The binder, a nanobody, covered a mostly β-strand surface of the curli assembly protein CsgC from an unclassified Buttiauxella. Every structure and outcome here came from prediction, and none from the bench.

Target sequence: MRPIHFSAKNKIWVSHYKEYQHHHATVFAVFENDFSGLMTVELLSKTNNGIYRTRHKTPVDYQGGSQHSLTQLLFNLAPGECAQLHISVEDNVGRLFEHHWSPGLQTV

Starting binder: EVQLVESGGGLVQPGGSLRLSCTASGMLDGIKEMGWYRQAPGNQRELAATIGSDGSTNYADSVKGRFTISRDKNTVYLQMNSLKPEDTAVYYCHLIRALNPNVSALYWGQGTQVTVSS

Modelled complex:
């Protein structure tokens, strides 16, 4: 008898660490069902040298029930700077999953 | 998006050689760096070798003189000579792509196992 696997819930989360002012953000997801569609990644950084915005769309095709790394970003934030990350994934039938994340205000 | 496909891993005796390769595909504008990191059981992933878009190389002290990284367009190679049991690890292809002056995206391959054992 094969083991019975429970359905995974749809979840997007960010694994984050920093070394000094260098931030590493990895976006993970698990989807209950196979997923084909479009990922949009938007990162807004407010830095002392200006506002940087990255927004791009990527076709995706993920196996349901498995953990996937959706994107991995490296960015710099000095004290007093901040960033906001918005991830959305939309499948071929119009289901949309979104996640907002921020490392918070940077201090010394 | 970027995909990285590694090959060339395997089982080899101490003193032997292997050549790893990794081919990048997808959105390849703005490549800053390609290379290899490795992770032995129970350890954190660590640098093995990297090559920048300007051709500059960086090696972990533990592999200097034995490993040589090179790049041909969108493919990076790691020539691994004089292999030791300590080199046993999963080797991950690594690519850094600049998206703007503040932000880079990091990409990893699935990893290829290298085992150095008698």
């Amino acid at each position: 008898m094969r083991p019975i696997h429970f359905s995974a819930k749809n979840k997007i989360w960010v694994s984050h660490y920093k070394e000094y002012q260098h931030h590493h953000a990895t976006v993970f997801a698990v989807f209950e069902n196979d997923f084909s569609g479009l990922m949009t990644v938007e990162l807004l950084s407010k830095t002392n040298n200006g506002i940087y915005r990255t927004r791009h769309k990527t076709p995706v095709d993920y196996q349901g029930g498995s953990q996937h790394s959706l994107t991995q970003l490296l960015f710099n934030l000095a004290p007093g700077e901040c960033a906001q990350l918005h991830i959305s994934v939309e499948d071929n039938v119009g289901r949309l999953f979104e996640h907002h994340w921020s490392p918070g205000l940077q201090t010394v | 998006e970027v995909q990285l496909v590694e090959s060339g891993g395997g089982l080899v005796q101490p003193g032997g050689s292997l050549r790893l390769s990794c081919t990048a595909s997808g959105m390849l504008d703005g490549i800053k760096e390609m290379g290899w990191y490795r992770q032995a059981p129970g350890n954190q992933r660590e640098l093995a070798a990297t090559i920048g878009s300007d051709g500059s190389t960086n090696y972990a002290d533990s592999v200097k003189g034995r490993f040589t990284i090179s790049r041909d367009k969108n493919t990076v190679y790691l020539q691994m000579n004089s292999l030791k049991p300590e080199d046993t690890a999963v080797y991950y292809c690594h690519l850094i792509r600049a998206l703007n002056p503040n932000v880079s995206a990091l990409y990893w391959g699935q990893g290829t196992q290298v085992t150095v054992s008698s």

Numbering runs sequentially along each chain, not by an antibody scheme. At the start, the binder's CDR3 loop lay over the target's Leu43, Ser45, Tyr52 and Thr54, and its backbone paired with the strand running from Gln72 to Asn76.

## Design 1: position 103

With p.Val103Ile in CDR3, predicted affinity increased. Valine had packed on the target's Leu43, and the longer isoleucine also reached Phe75, plausibly covering more hydrophobic surface. The binder's Glu1 gained a backbone hydrogen bond to the target's Thr58. This became the running best.

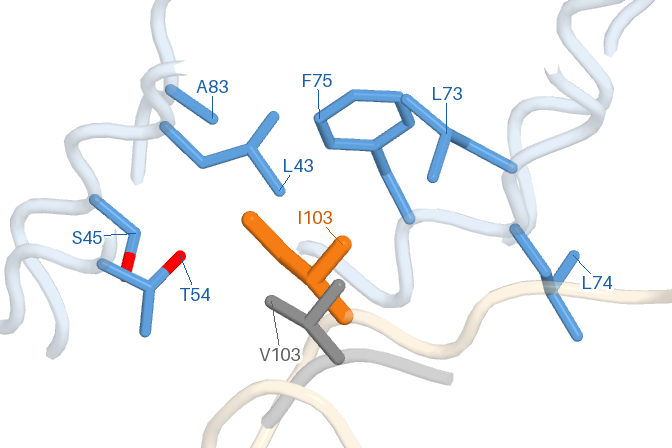
p.Val103Ile near Leu43 and Phe75, with the old side chain gray, the new one orange and target residues blue. Dashes in these pictures mark polar contacts in a single prediction; a bond that most other predictions lack is treated as absent in the text.

## Design 2: position 103

In the model, p.Ile103Asp left the binder far worse at binding. No reliable pose emerged, probably because a carboxylate sheds water at great cost and the target's Leu43 and Phe75 offered no compensation.

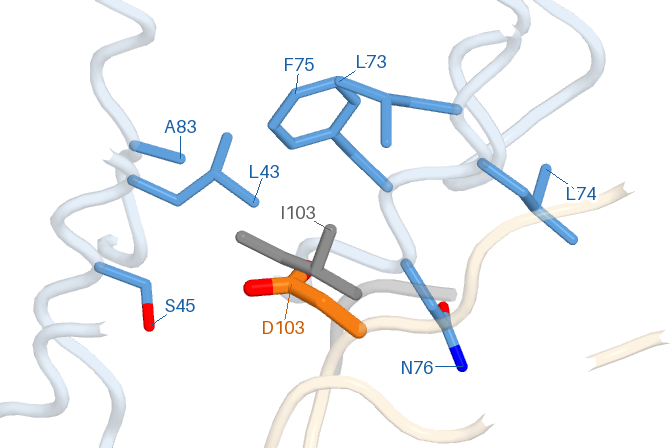
p.Ile103Asp near Leu43 and Phe75, laid onto the earlier pose.

## Design 3: position 106

The CDR3 replacement p.Leu106Asn amounted to a large downgrade in predicted binding. Leucine had packed on the target's Gln72 and Leu74 while bonding backbone to backbone with Gln72. The complex became uncertain, suggesting that a polar amide suited this spot poorly.

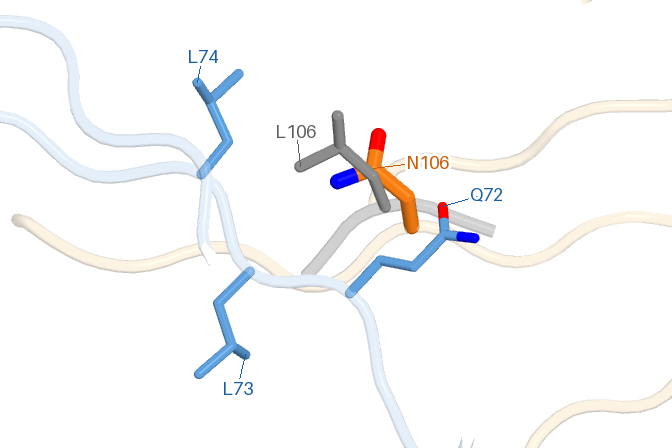
p.Leu106Asn beside Gln72 and Leu74.

## Design 4: position 103

For p.Ile103Glu, the computed verdict on binding was strongly unfavorable. As with aspartate, the binder could not be placed confidently. The extra methylene presumably still left a charge against the target's Leu43 and Phe75.

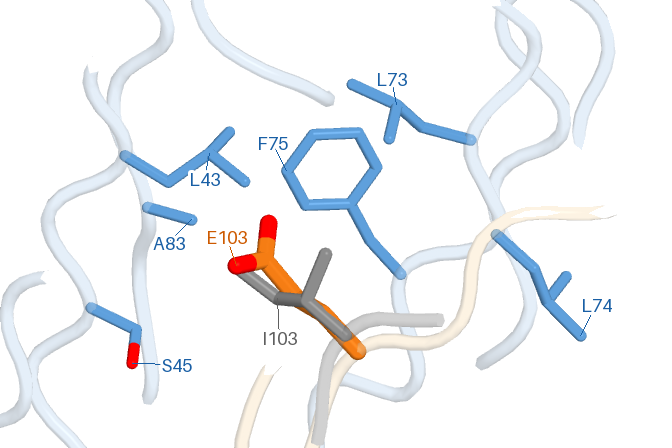
p.Ile103Glu near Leu43 and Phe75, overlaid on the earlier pose.

## Design 5: position 105

Carrying p.Ala105Pro, the binder was predicted to bind far more weakly than the running best. Alanine had only grazed the target's Gln72 and Leu73, yet the pose became unreliable. Proline restricts the backbone and lacks an amide hydrogen, so it may have disrupted strand pairing by the neighboring Ser104 and Leu106.

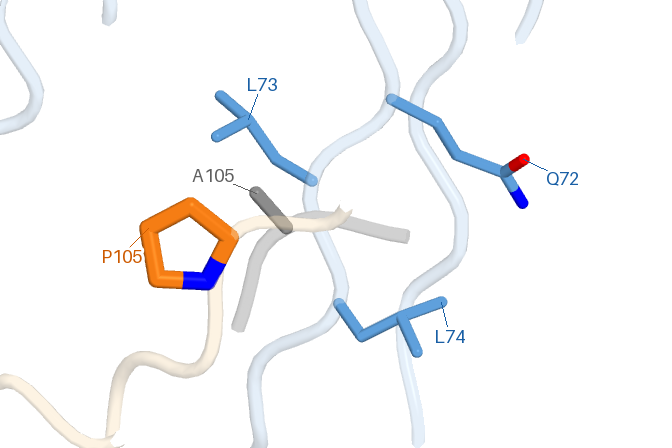
p.Ala105Pro beside Gln72 and Leu73.

## Design 6: position 100

With p.Asn100Asp in CDR3, expected affinity decreased. Asparagine had packed on the target's Tyr52, whereas aspartate packed on and hydrogen-bonded to Thr54. The binder's Pro101 also lost Tyr52, and Glu1 lost its bonds to His56 and Thr58. New packing on Leu74, His56 and Thr54 by other binder residues apparently did not compensate.

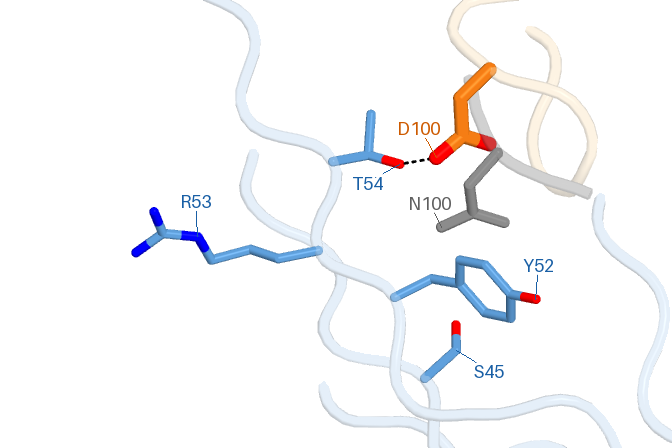
p.Asn100Asp near Tyr52 and Thr54.

## Design 7: position 104

In the model, p.Ser104Thr made the binder a much poorer partner. Serine had shared a backbone hydrogen bond with the target's Leu74, and threonine gave no dependable pose. Threonine normally suits strands, and the contacts did not explain why one methyl cost so much.

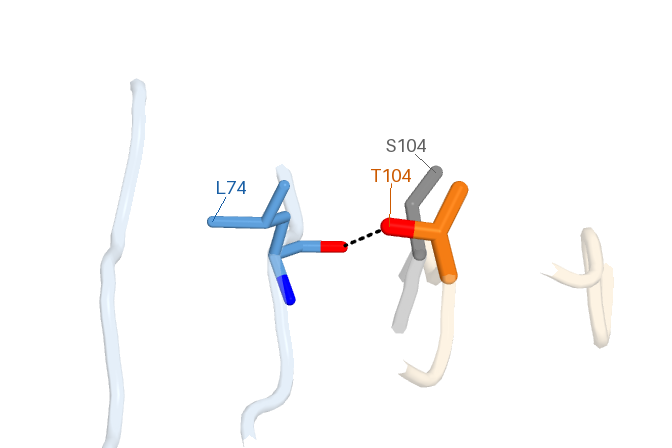
p.Ser104Thr beside Leu74.

## Design 8: position 106

The replacement p.Leu106Phe counted as a major downgrade to modelled binding. Leucine's fit against the target's Gln72 and Leu74 gave way to an uncertain complex, so hydrophobicity alone seemed insufficient.

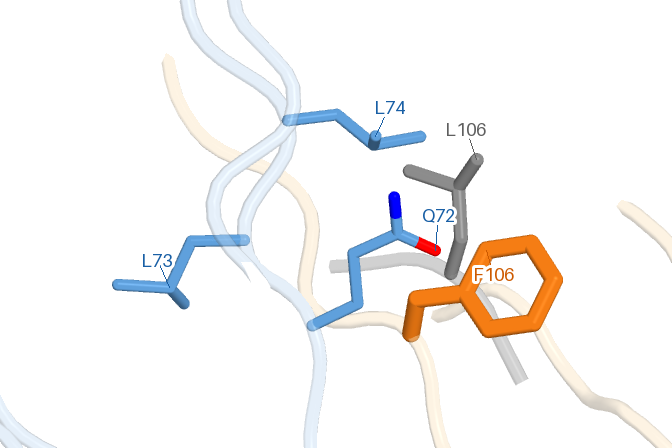
p.Leu106Phe next to Gln72 and Leu74.

## Design 9: positions 27, 103 and 105

Together, p.Met27Phe, p.Ile103Phe and p.Ala105Tyr were predicted to be very unfavorable for binding. Met27, in CDR1, had rested on the target's His56, Ile103 on Leu43 and Phe75, and Ala105 lightly on Gln72 and Leu73. No convincing pose remained. The rings may have crowded the interface, but none could be blamed individually.

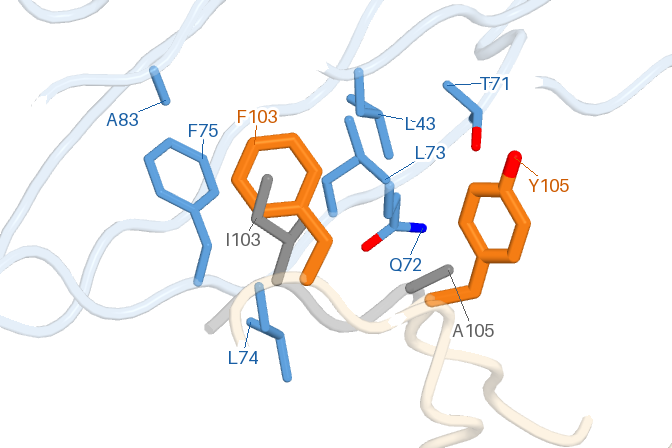
p.Ile103Phe and p.Ala105Tyr near Leu43, Gln72, Leu73 and Phe75.

## Design 10: positions 99, 102 and 103

Carrying p.Leu99Phe, p.Asn102Trp and p.Ile103Trp in CDR3, the binder formed a far weaker predicted interaction than the running best. Phe99 added the target's His56 to its Leu43 contact, while Trp103 additionally reached Leu73 and Ala83 and hydrogen-bonded to Ser45. Trp102 packed on Ser45, Thr47 and Tyr52 but lost asparagine's bonds to the Asn76 backbone. The binder's Asn100 and Pro101 left Tyr52, and Glu1 lost its bond to Thr58. Extra bulk may have displaced the loop, though no replacement was isolated.

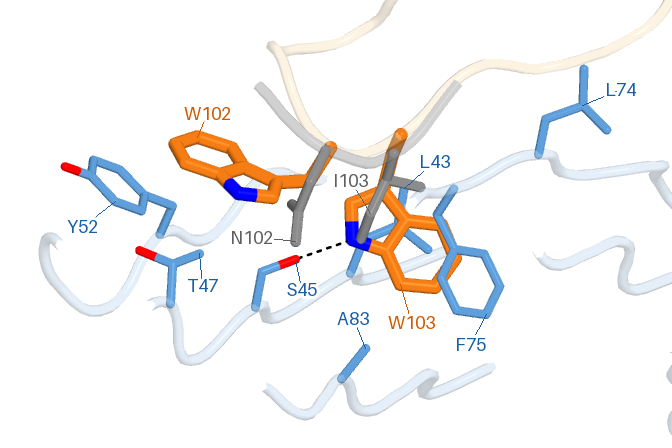
p.Ile103Trp and p.Asn102Trp near Leu43, Ser45, Tyr52 and Phe75.

## Design 11: position 100

With p.Asn100Thr, computed affinity rose. Threonine kept asparagine's packing on the target's Tyr52 and added Ser45, although the binder's Glu1 lost its bond to Thr58. A compact, neutral side chain with both a methyl and a hydroxyl plausibly suited this partly polar patch. This became the running best, with Ile103 retained.

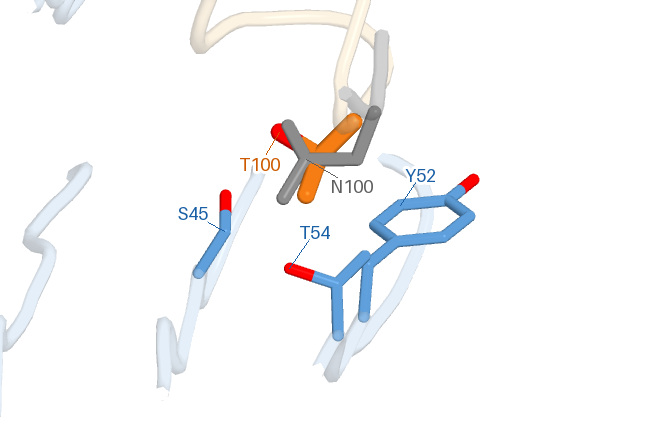
p.Asn100Thr near Ser45 and Tyr52.

## Design 12: position 106

In the model, p.Leu106Val left binding about where it was. Valine kept the backbone bond and packing with the target's Gln72 but no longer touched Leu74, suggesting that contact was dispensable. Leucine stayed.

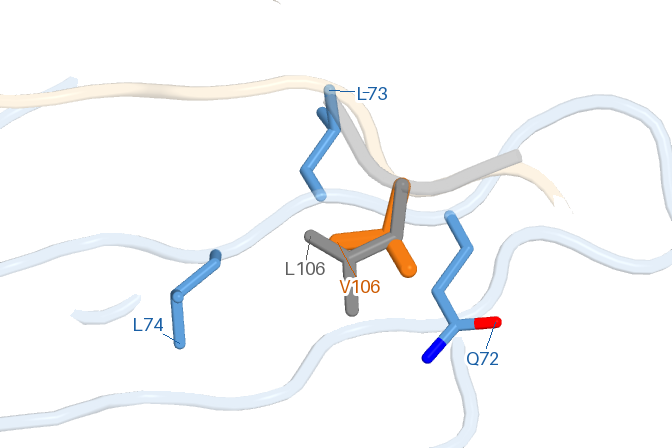
p.Leu106Val beside Gln72 and Leu74.

## Design 13: position 100

The replacement p.Thr100Arg was a steep downgrade to predicted binding. Threonine had nestled against the target's Ser45 and Tyr52, while arginine yielded no trustworthy pose. Its length, its charge or both probably conflicted with that site.

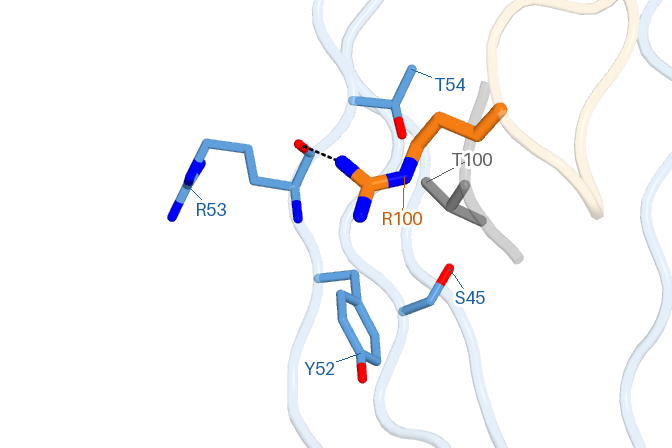
p.Thr100Arg near Ser45 and Tyr52.

## Design 14: position 97

For p.Arg97Lys in CDR3, the predicted effect on binding was roughly neutral. Neither side chain touched the target consistently, and the positive charge was conserved. The binder's Leu99 picked up the target's His56 without evident benefit, and arginine stayed.

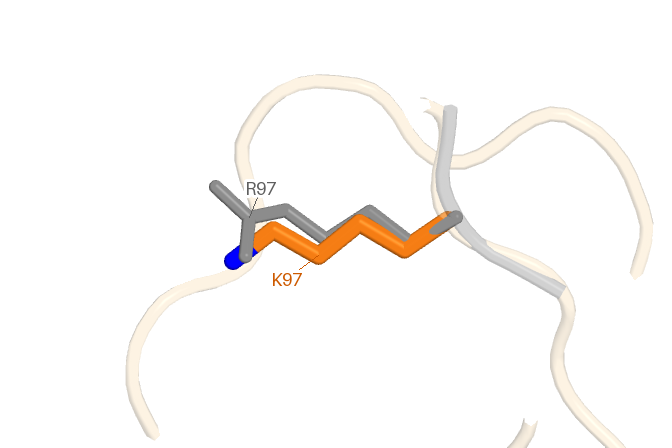
p.Arg97Lys, with no target residue close enough to draw.

## Design 15: positions 96, 99 and 103

Carrying p.Ile96Met, p.Leu99Phe and p.Ile103Val in CDR3, the binder was expected to bind more strongly than the running best. Met96 brushed the target's Leu74, where isoleucine had made no steady contact. Phe99 extended leucine's packing from Leu43 to His56 and Leu73. Val103 kept Leu43 and Phe75 but gave up a contact with Ser45. The binder's Thr100 gained Thr54, while Asn102 lost a bond to the Asn76 backbone.

The ring's broader coverage could explain the gain, but the replacements were not separated. All three entered the new running best.

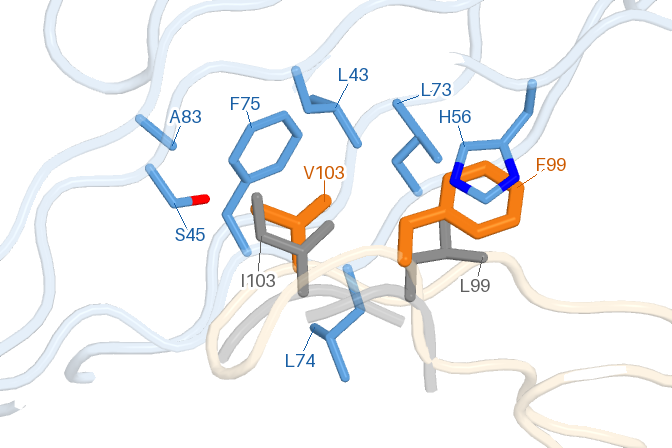
p.Ile103Val and p.Leu99Phe near Leu43, His56, Leu73 and Phe75.

## Design 16: positions 99, 103 and 104

With p.Phe99Leu, p.Val103Pro and p.Ser104Tyr, predicted affinity fell sharply. Packing around the target's Leu43 and the backbone bond to Leu74 gave way to an unresolved pose. Leucine had been tolerated at 99, so suspicion fell on proline or tyrosine disturbing the paired strand.

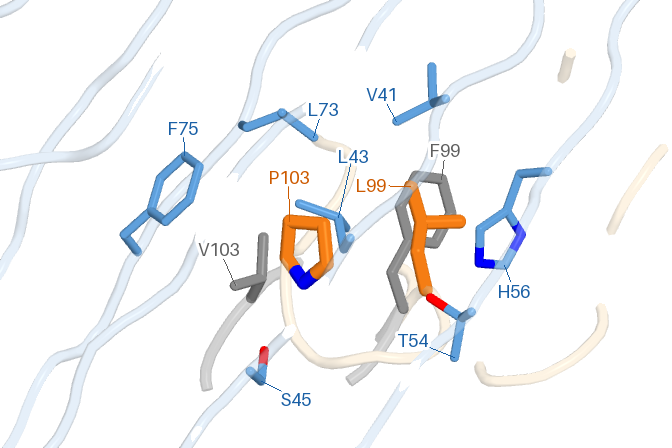
p.Val103Pro and p.Phe99Leu near Leu43, His56 and Phe75, laid onto the earlier pose.

## Design 17: position 101

In the model, p.Pro101Glu left the binder far less able to bind. Proline had packed on the target's Thr47 and Tyr52, and glutamate produced no credible placement. The replacement removed a ring that probably braced the CDR3 turn, and added a charge beside an aromatic surface.

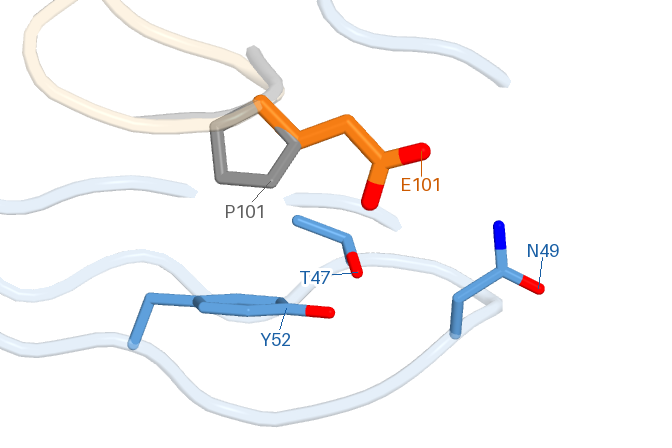
p.Pro101Glu near Thr47 and Tyr52, overlaid on the earlier pose.

## Design 18: position 106

The replacement p.Leu106Tyr registered as a downgrade in computed binding. Tyrosine kept leucine's backbone bond to the target's Gln72 and its packing on Gln72 and Leu74, and added Leu73. The contacts explained neither the decline nor why tyrosine held a pose when phenylalanine, in an earlier background, had not.

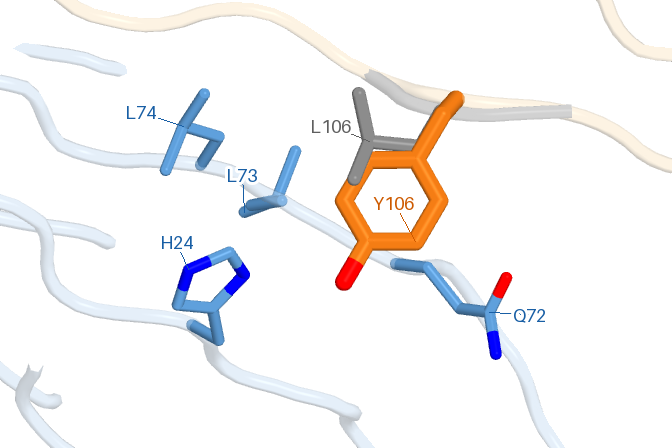
p.Leu106Tyr beside Gln72, Leu73 and Leu74.

## Design 19: position 99

For p.Phe99His, the binding prediction was unfavorable. Histidine still packed on the target's Leu43 and His56 and hydrogen-bonded to His56, but lost Leu73. The binder's Glu1 gained packing on Thr58. The smaller, more polar ring probably served this partly hydrophobic patch less well, despite the new bond.

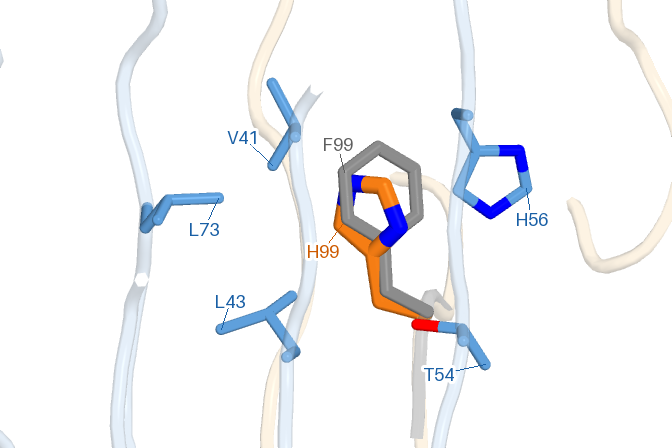
p.Phe99His near Leu43, His56 and Leu73.

## What the predictions favored

Design 15 was the overall best, with a confidently modelled interface and far better predicted binding than the start. It differed by p.Ile96Met, p.Leu99Phe and p.Asn100Thr, since position 103 had returned to valine.

Final binder: EVQLVESGGGLVQPGGSLRLSCTASGMLDGIKEMGWYRQAPGNQRELAATIGSDGSTNYADSVKGRFTISRDKNTVYLQMNSLKPEDTAVYYCHLMRAFTPNVSALYWGQGTQVTVSS

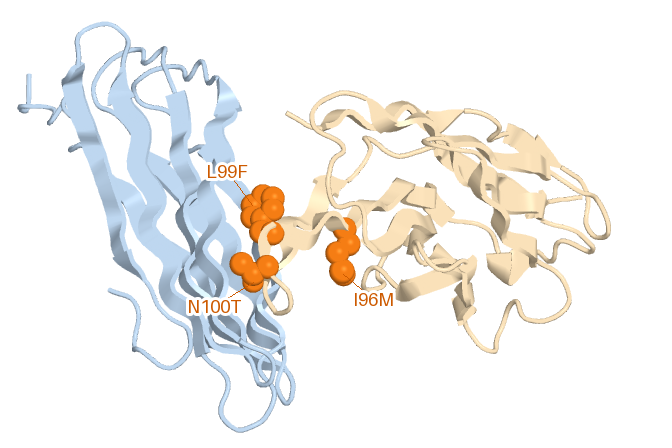
The final complex, with the target pale blue, the binder pale orange and side chains differing from the start as orange spheres.

The predictions favored a CDR3 that paired with the target's strand, with the binder's Asn102, Ser104 and Leu106 bonding backbone to backbone with Asn76, Leu74 and Gln72. Framework Trp108 also hydrogen-bonded to Gln72. Along this stretch, the preferred side chains were serine at 104, alanine at 105 and leucine or valine at 106.

Around the target's Leu43, the models favored hydrophobic packing: phenylalanine at binder position 99, reaching His56 and Leu73, and valine or isoleucine at 103, reaching Phe75. Near the target's Ser45, Thr47 and Tyr52, they favored compact, neutral residues, with Thr100 and Asn102 hydrogen-bonding to Ser45 and Pro101 resting on Tyr52.

They argued against charges at 100, 101 and 103, histidine at 99, threonine at 104, proline at 105, and asparagine or aromatic rings at 106. Combinations placing several large rings within 102 to 105 also fared badly, and extra contacts alone did not ensure better predicted binding.